Mutating a minibinder against an Apilactobacillus head decoration protein

The target is the head decoration protein from Apilactobacillus: MQFRDILSPDDAILVKEDQAVAFTVAVDDPSAQADTDGNKFIEAGTWLTASTDVLLGDRKQVMTPTTDASKAQGVLLHRANVNNGQVDGALVVAGVINRAMIETATKAKYYSDDQVHNLVKSLPKITVIDR

The starting binder is: SVEVFLEDGRVIEFEGDNVNIYELEDSIFFQIADYYFLWDMESPEIGLREITEEEFEELKKESEEQ

Predicted complex (target, then binder):
């Protein structure tokens, strides 16, 4: 068992006054194109899916981005660079997401009011607020 | 590994695959080493709550009875 303080900018999308749980999972985005610098970023706040239930089933599955709330199993906590294949990422399965801290293009893609409504209906341990 | 973010700003990090997760109709509960947690879906604003070993074993028995 190890302890650390919450001081990292990488945890910025979580509301720090509330409890959260994240599991380490493999993440990738095989259909994505690298950007002009050769990076393949999955941004913090991206919804992740897998073929079957990750939490209660096979946690070794490779998770990928989805915009389909019915398929989302959690939210990526830290930006991941998958330019060289899958990497370990933190899957938030319970907690309060601060939409205001999400990168602008990612917010537009995943966090419109309708998308947030569908996400929290599909993932009842996730709440989204603006701070 | 598993990271548990506490209300006081601490993060407890558990290494390895030493996590046992169980489900009931209205909750998910789990054991990580000597710690026990409950996600109570009837009280979603509370989120994750630490529980006693006795409470965990009662929940585990209930989950095994379907």
């Amino acid at each position: 068992m190890q302890f650390r303080d919450i001081l990292s900018p990488d945890d910025a999308i979580l509301v720090k006054e509330d409890q959260a749980v994240a599991f380490t999972v493999a993440v990738d985005d095989p259909s994505a194109q690298a950007d002009t610098d050769g990076n393949k970023f999955i941004e913090a706040g991206t919804w992740l899916t897998a073929s079957t239930d990750v939490l209660l089933g096979d946690r070794k599955q490779v998770m990928t981005p989805t915009t389909d709330a019915s398929k989302a199993q959690g939210v990526l906590l830290h930006r991941a660079n998958v330019n060289n294949g899958q990497v370990d990422g933190a899957l938030v399965v319970a907690g309060v997401i601060n939409r205001a801290m999400i990168e602008t293009a990612t917010k537009a893609k995943y966090y419109s009011d309708d998308q947030v409504h569908n996400l929290v209906k599909s993932l009842p341990k996730i709440t989204v607020i603006d701070r | 590994s598993v990271e548990v973010f506490l209300e006081d700003g601490r993060v407890i990090e558990f290494e390895g695959d030493n996590v046992n997760i169980y489900e009931l109709e209205d909750s998910i509960f789990f054991q990580i080493a000597d710690y026990y947690f409950l996600w109570d879906m009837e009280s979603p604003e509370i989120g994750l709550r630490e529980i006693t070993e006795e409470e965990f074993e009662e929940l585990k028995k209930e989950s095994e009875e379907q």

Structures and outcomes here are computed, not measured: each verdict on binding is a prediction from a modeled interface.

Step 1. G9L, in the binder's second strand, underperforms in silico against the starting design, which remains the reference, meaning the best design so far. Leucine adds a hydrophobic side chain and restricts a backbone that glycine leaves flexible. Neither version can be placed reliably on the target, however, so no contact explains the difference.

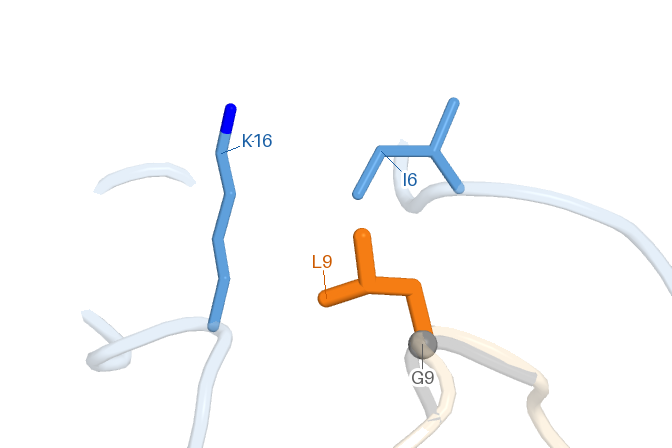
Binder mutation G9L with target I6 and K16; in the close-ups, the old side chain is gray, the new one orange and target residues blue. In every panel, a dashed line is a polar contact in that particular model; the text goes by what most predictions agree on, which may be fewer bonds.

Step 2. With V4L/F14Y/Y35R/M41V, computed binding goes up sharply, and this design becomes the reference. The binder now takes a well-defined position. Its L4, in the first strand, rests against target V21, while its Y14 lies against target Q2 and F3. Binder R35 also meets target F3, and binder V41 meets target K125. Leucine's extra reach may suit the nonpolar valine, and both tyrosine and arginine can lie favorably against an aromatic ring, but no single mutation can be credited.

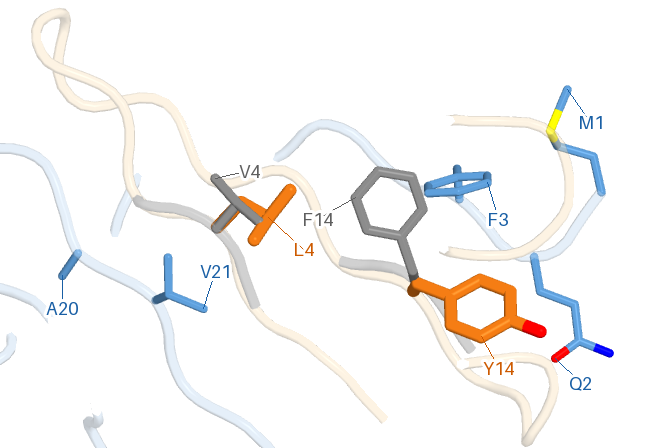
Binder mutations F14Y and V4L, with target M1, Q2, F3, A20 and V21.

Step 3. V2I/V11K/Y14L/G16T is predicted to bind far worse and is dropped. In the reference, binder V2 touches target F23, binder Y14 covers target Q2 and F3, and binder V11 sits against target I6 and S8, hydrogen-bonding to I6 backbone to backbone. Binder G16 has no consistent partner. The mutant has no dependable placement. A charge beside the nonpolar target I6 and the loss of a ring beside target F3 are both plausible causes.

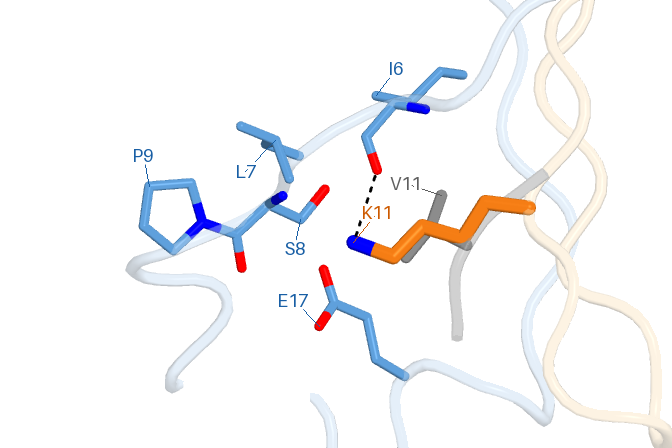
Binder mutation V11K, with target I6, L7, S8, P9 and E17.

Step 4. The calculation strongly disfavors F5P/F30L/I46K/L48P, so the reference stands. Binder F5 ordinarily nestles among target L14, A20 and L77 and pairs its backbone with A20. Binder F30 and L48 contact target V21; binder L48 also hydrogen-bonds to target Q19, which binder I46 only grazes. After mutation, the complex is no longer well defined. Proline lacks a backbone amide hydrogen and fits strands poorly, so the prolines probably disrupt the fold or its pairing with the target.

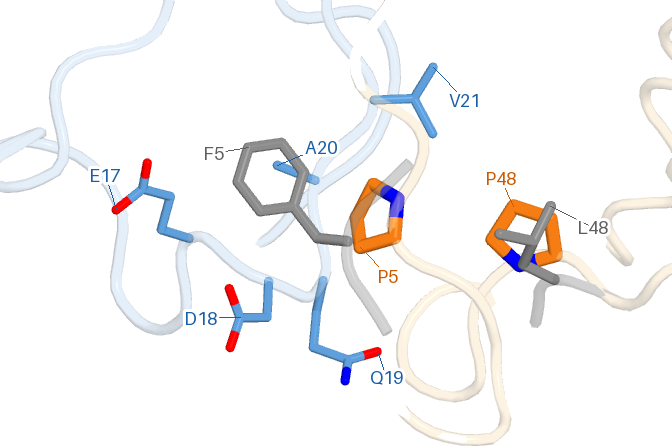
Binder mutations F5P and L48P, with target E17 through V21 and the old binder superimposed on the new pose.

Step 5. V2A/E7K/I21V/W39F underperforms in silico and is not kept. Binder A2 still touches target F23, and binder K7 still touches target Q19. However, binder V21 no longer reaches target R59, and binder F39 loses tryptophan's contact with target K125. Elsewhere, the salt bridge from binder E15 to target R4 disappears, and a backbone hydrogen bond to target K125 passes from binder D26 to L24. The smaller side chains seem to leave the interface less well filled.

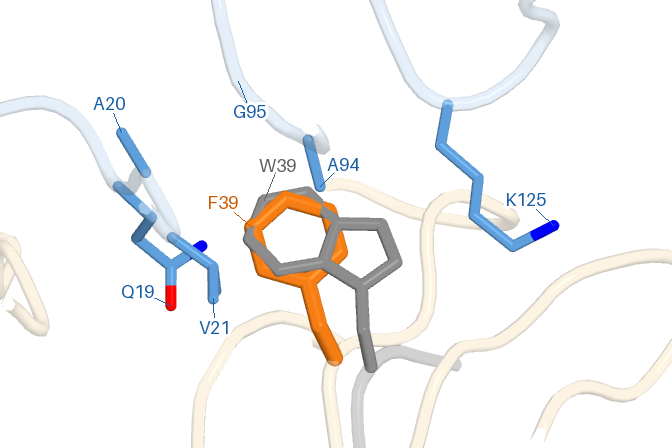
Binder mutation W39F, with target Q19, A20, V21, A94, G95 and K125.

Step 6. S1G outperforms the reference in silico and is carried forward. The binder's first residue makes the same backbone hydrogen bonds to target T24 with or without its side chain. The only gain is distant, where binder E13 settles against target I6. Glycine may let the chain end relax, but the local contacts do not explain the improvement.

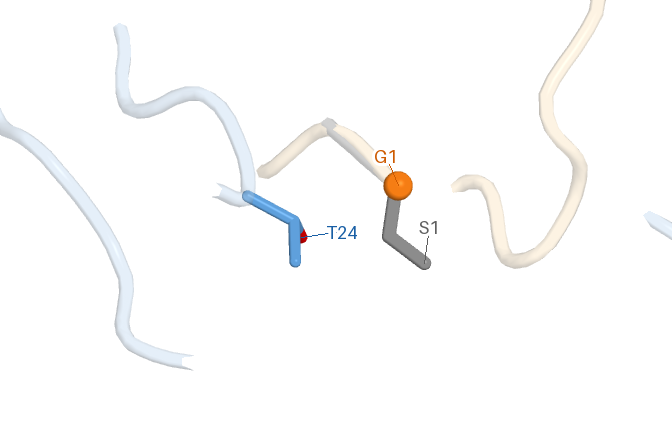
Binder mutation S1G, with target T24.

Step 7. Computed binding goes up with V19I/G47A, and both mutations join the reference. Binder I19 keeps valine's contacts with target F23 and R59, offering a little more nonpolar surface to the ring and the arginine's stem. Binder A47 forms a backbone hydrogen bond to target Q19, which glycine only brushed. That glutamine also gains contact with binder F5 and a hydrogen bond from the binder E45 backbone, though it loses packing with binder L48. Target S8 loses its hold on binder G9 and V11. Alanine may steady its loop, but its effect is not separated from isoleucine's.

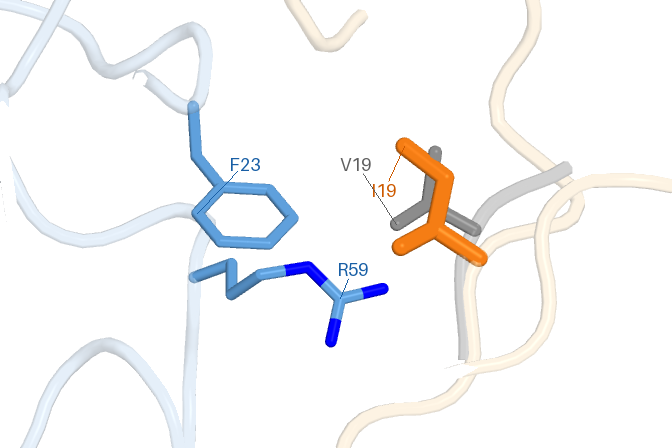
Binder mutation V19I, with target F23 and R59.

Step 8. V2I/L6Y/I12V/D17Q is predicted to bind worse and is set aside. Binder I2 adds contact with target V21, binder V12 stays on target F3, and binder Y6 remains at the fringe of target D18 and Q19. Neutralizing binder D17 removes a salt bridge to target K60, leaving only a glancing touch on target R59. Binder I19 also leaves target F23, and binder G1 loses a hydrogen bond to target T24. These losses may outweigh the gains, which include a salt bridge from binder R10 to target D5.

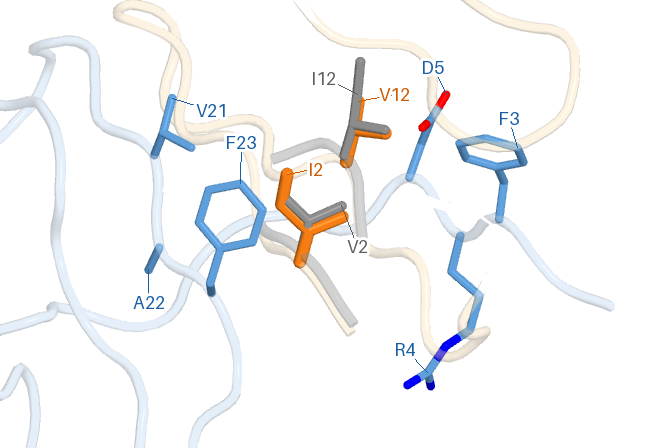
Binder mutations V2I and I12V, with target F3, R4, D5, V21, A22 and F23.

Step 9. The calculation favors E7K/I28L, which becomes the reference. Binder E7 only skimmed target E17 and Q19, whereas lysine lies against target D18 and Q19. A positive side chain plausibly suits this acidic loop, although the same mutation does not rescue the combination in step 5. Binder L28 keeps isoleucine's contact with target K125. Binder V11 regains target S8 and binder D26 meets target P124, while binder F5 slips off target Q19. Either mutation could be responsible.

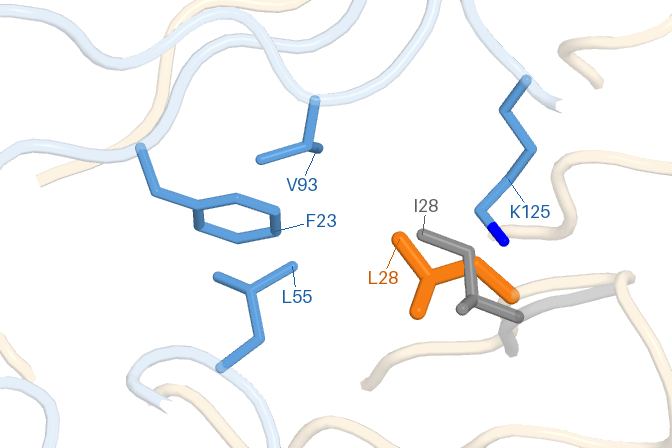
Binder mutation I28L, with target F23, L55, V93 and K125.

Step 10. Under F5S/E45T, computed binding goes down, and neither mutation is kept. Binder S5 retains its backbone pairing and contact with target A20 but cannot reach target L14 or L77. Binder T45, like the glutamate before it, hardly engages target Q19. Binder K7 gains a salt bridge to target D18, but binder E3 comes close to the like-charged target D11, and binder P44 loses its hydrogen bond to target Q19. Uncovering the leucines is the likeliest cost, suggesting that backbone pairing alone cannot replace the ring.

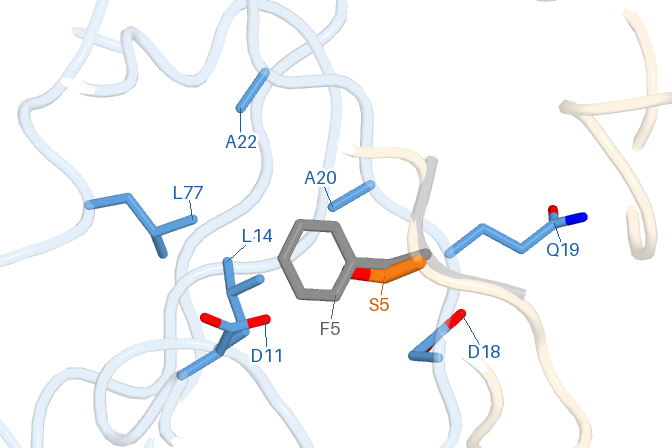
Binder mutation F5S, with target residues including D11, L14, A20 and L77.

Step 11. G1L/G16L underperforms by a wide margin in silico and is discarded. Binder L1 keeps the backbone hydrogen bonds to target T24, and binder L16 contacts target F23 and T24, whereas glycine lay lightly against target Q2. Meanwhile, binder V11 and E13 lose their backbone pairing with target I6 and R4, respectively. The leucine in the loop may pull the second strand out of alignment, so that new hydrophobic contact comes at the expense of strand pairing.

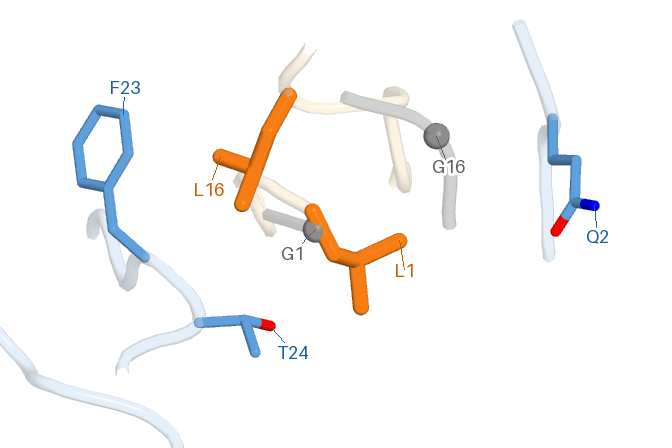
Binder mutations G1L and G16L, with target Q2, F23 and T24.

Step 12. F5W/G9R/I12R/W39V is predicted to bind much worse, leaving the reference in place. Binder W5 keeps phenylalanine's partners and adds target D11, while binder R9 finds no lasting partner. Binder R12 trades packing against target F3 for a salt bridge to target D5, and binder A33 also leaves that ring. Binder W39 had spanned target Q19, A20, V21, A94, G95 and K125; valine scarcely reaches V21 and A94. Losing this broad cover and the packing around target F3 probably matters most, though the mutations are not tested separately.

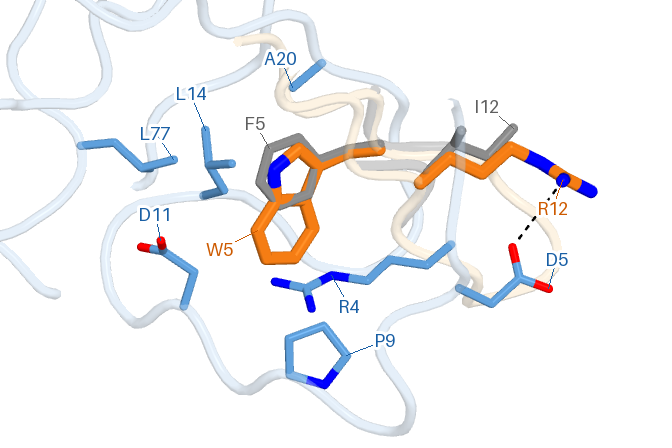
Binder mutations F5W and I12R, with target residues including D5, D11, L14, A20 and L77.

Step 13. Computed binding goes down steeply with F30N, which is not retained. Binder F30, in the fourth strand, lies against target V21 and F23, and with asparagine there the binder has no reliable position. A small polar amide is a poor substitute for a ring on a nonpolar surface. This lone mutation shows that the position matters in the model, whether through target contact, the binder's own fold, or both.

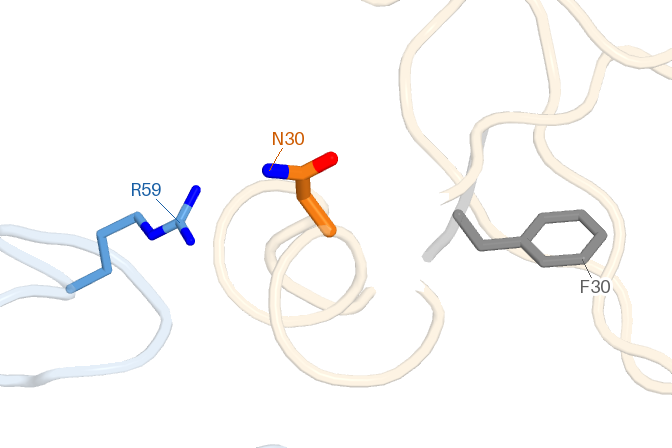
Binder mutation F30N, with target R59 and the old binder superimposed on the new pose.

Step 14. G9N/D26W is heavily disfavored by the calculation and is dropped. Binder N9 gains backbone pairing with target S8, but binder W26 gives up aspartate's contact with target P124 and its backbone hydrogen bond to target K125. Elsewhere, binder D17 gains a salt bridge to target K60, while binder K7 loses packing with target D18 and binder P44 its hydrogen bond to target Q19. Tryptophan may be too bulky for this loop, though replacing glycine could also strain the binder.

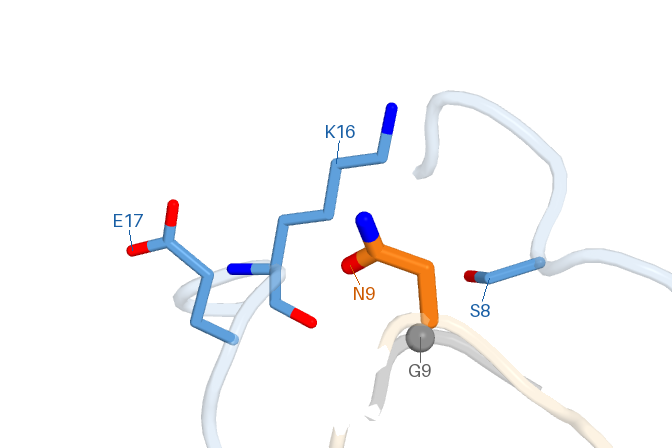
Binder mutation G9N, with target S8, K16 and E17.

Step 15. G1S leaves computed binding about the same, so the reference keeps glycine. Serine preserves the backbone pairing with target T24 while losing a further hydrogen bond to it. This mutation reverses step 6 without a matching penalty, suggesting that glycine's advantage is modest or depends on the surrounding sequence.

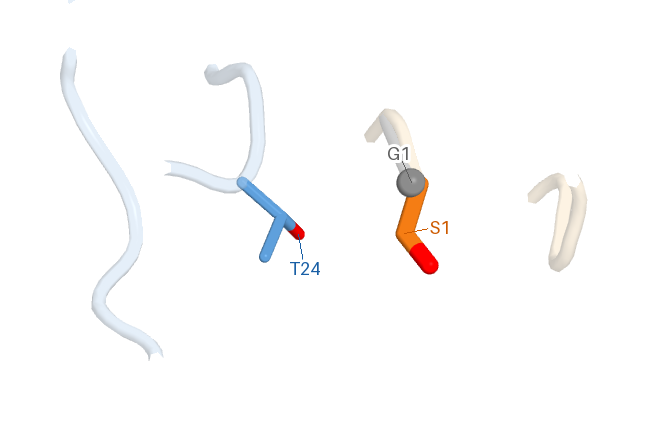
Binder mutation G1S, with target T24.

Step 16. D26S is predicted to bind about as well as the reference and is not adopted. Serine loses the contact with target P124 but keeps the backbone hydrogen bond to target K125. Read alongside step 14, this suggests that the loop's backbone position matters more than the negative charge of binder D26.

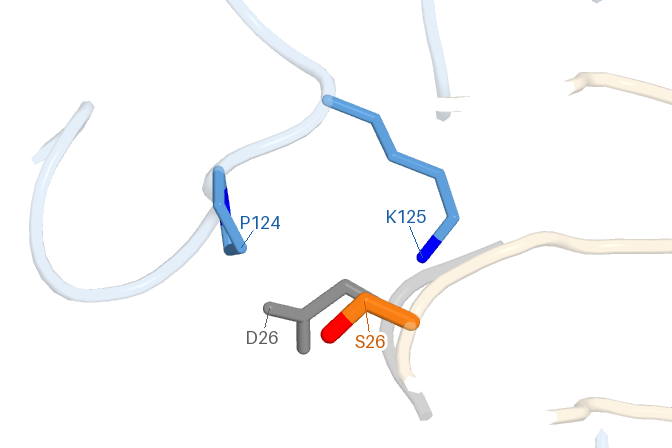
Binder mutation D26S, with target P124 and K125.

Step 17. V11F performs on a par with the reference in silico, and valine stays. Phenylalanine keeps the backbone pairing with target I6 and the contacts with target I6 and S8, and extends to target P9. Elsewhere, binder K7 gains a salt bridge to target D18 but leaves target Q19, binder E15 loses its salt bridge to target R4, and binder I21 leaves target L55. The gains and losses appear to cancel.

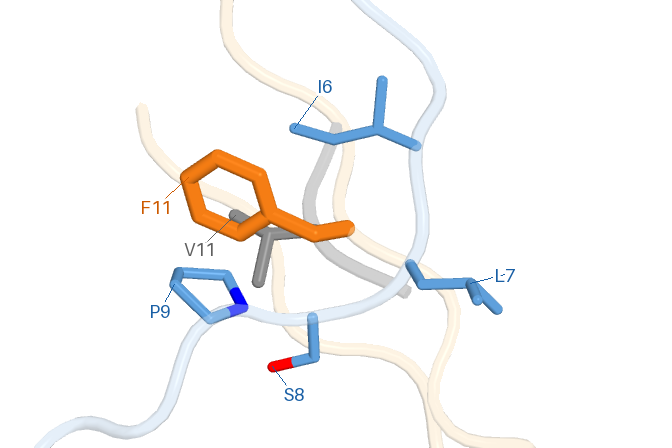
Binder mutation V11F, with target I6, L7, S8 and P9.

The best design overall is the reference from step 9, carrying S1G/V4L/E7K/F14Y/V19I/I28L/Y35R/M41V/G47A. It has a confidently modeled interface and is predicted to bind far better than the start.

Its sequence is: GVELFLKDGRVIEYEGDNINIYELEDSLFFQIADRYFLWDVESPEIALREITEEEFEELKKESEEQ

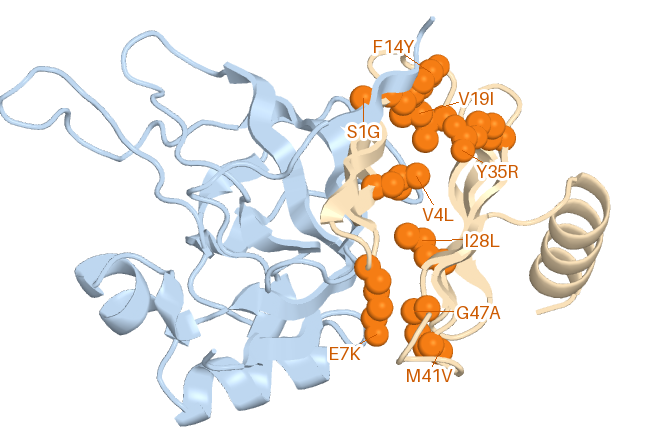
The whole final complex, with the target pale blue, the binder pale orange and side chains that differ from the start as orange spheres.

Against this target, the predictions favor a binder that pairs backbone to backbone along two stretches. Binder G1, E3 and F5 pair with target T24, A22 and A20, while binder V11, E13 and E15 pair with target I6, R4 and Q2.

They also favor substantial nonpolar side chains around those strands. The clearest case is binder F30 against target V21 and F23, a surface shared with binder V2, L4, I19, I21 and L48. Combined mutations suggest keeping a ring at binder position 5 for target L14 and L77, tryptophan at position 39, and binder I12, Y14 and R35 around target F3. At the edges, the favored design matches charges: binder K7 lies by target D18, binder R10 meets target D5, binder E13 and E15 meet target R4, and binder E23 meets target K125.

The calculation accepts glycine or serine at binder position 1, valine or phenylalanine at 11, and aspartate or serine at 26. It disfavors designs that put proline in strands, shrink the central aromatic residues, add charge at 11 or 12, or place bulky residues at 9, 16 or 26, though most of these warnings rest on mutations made together.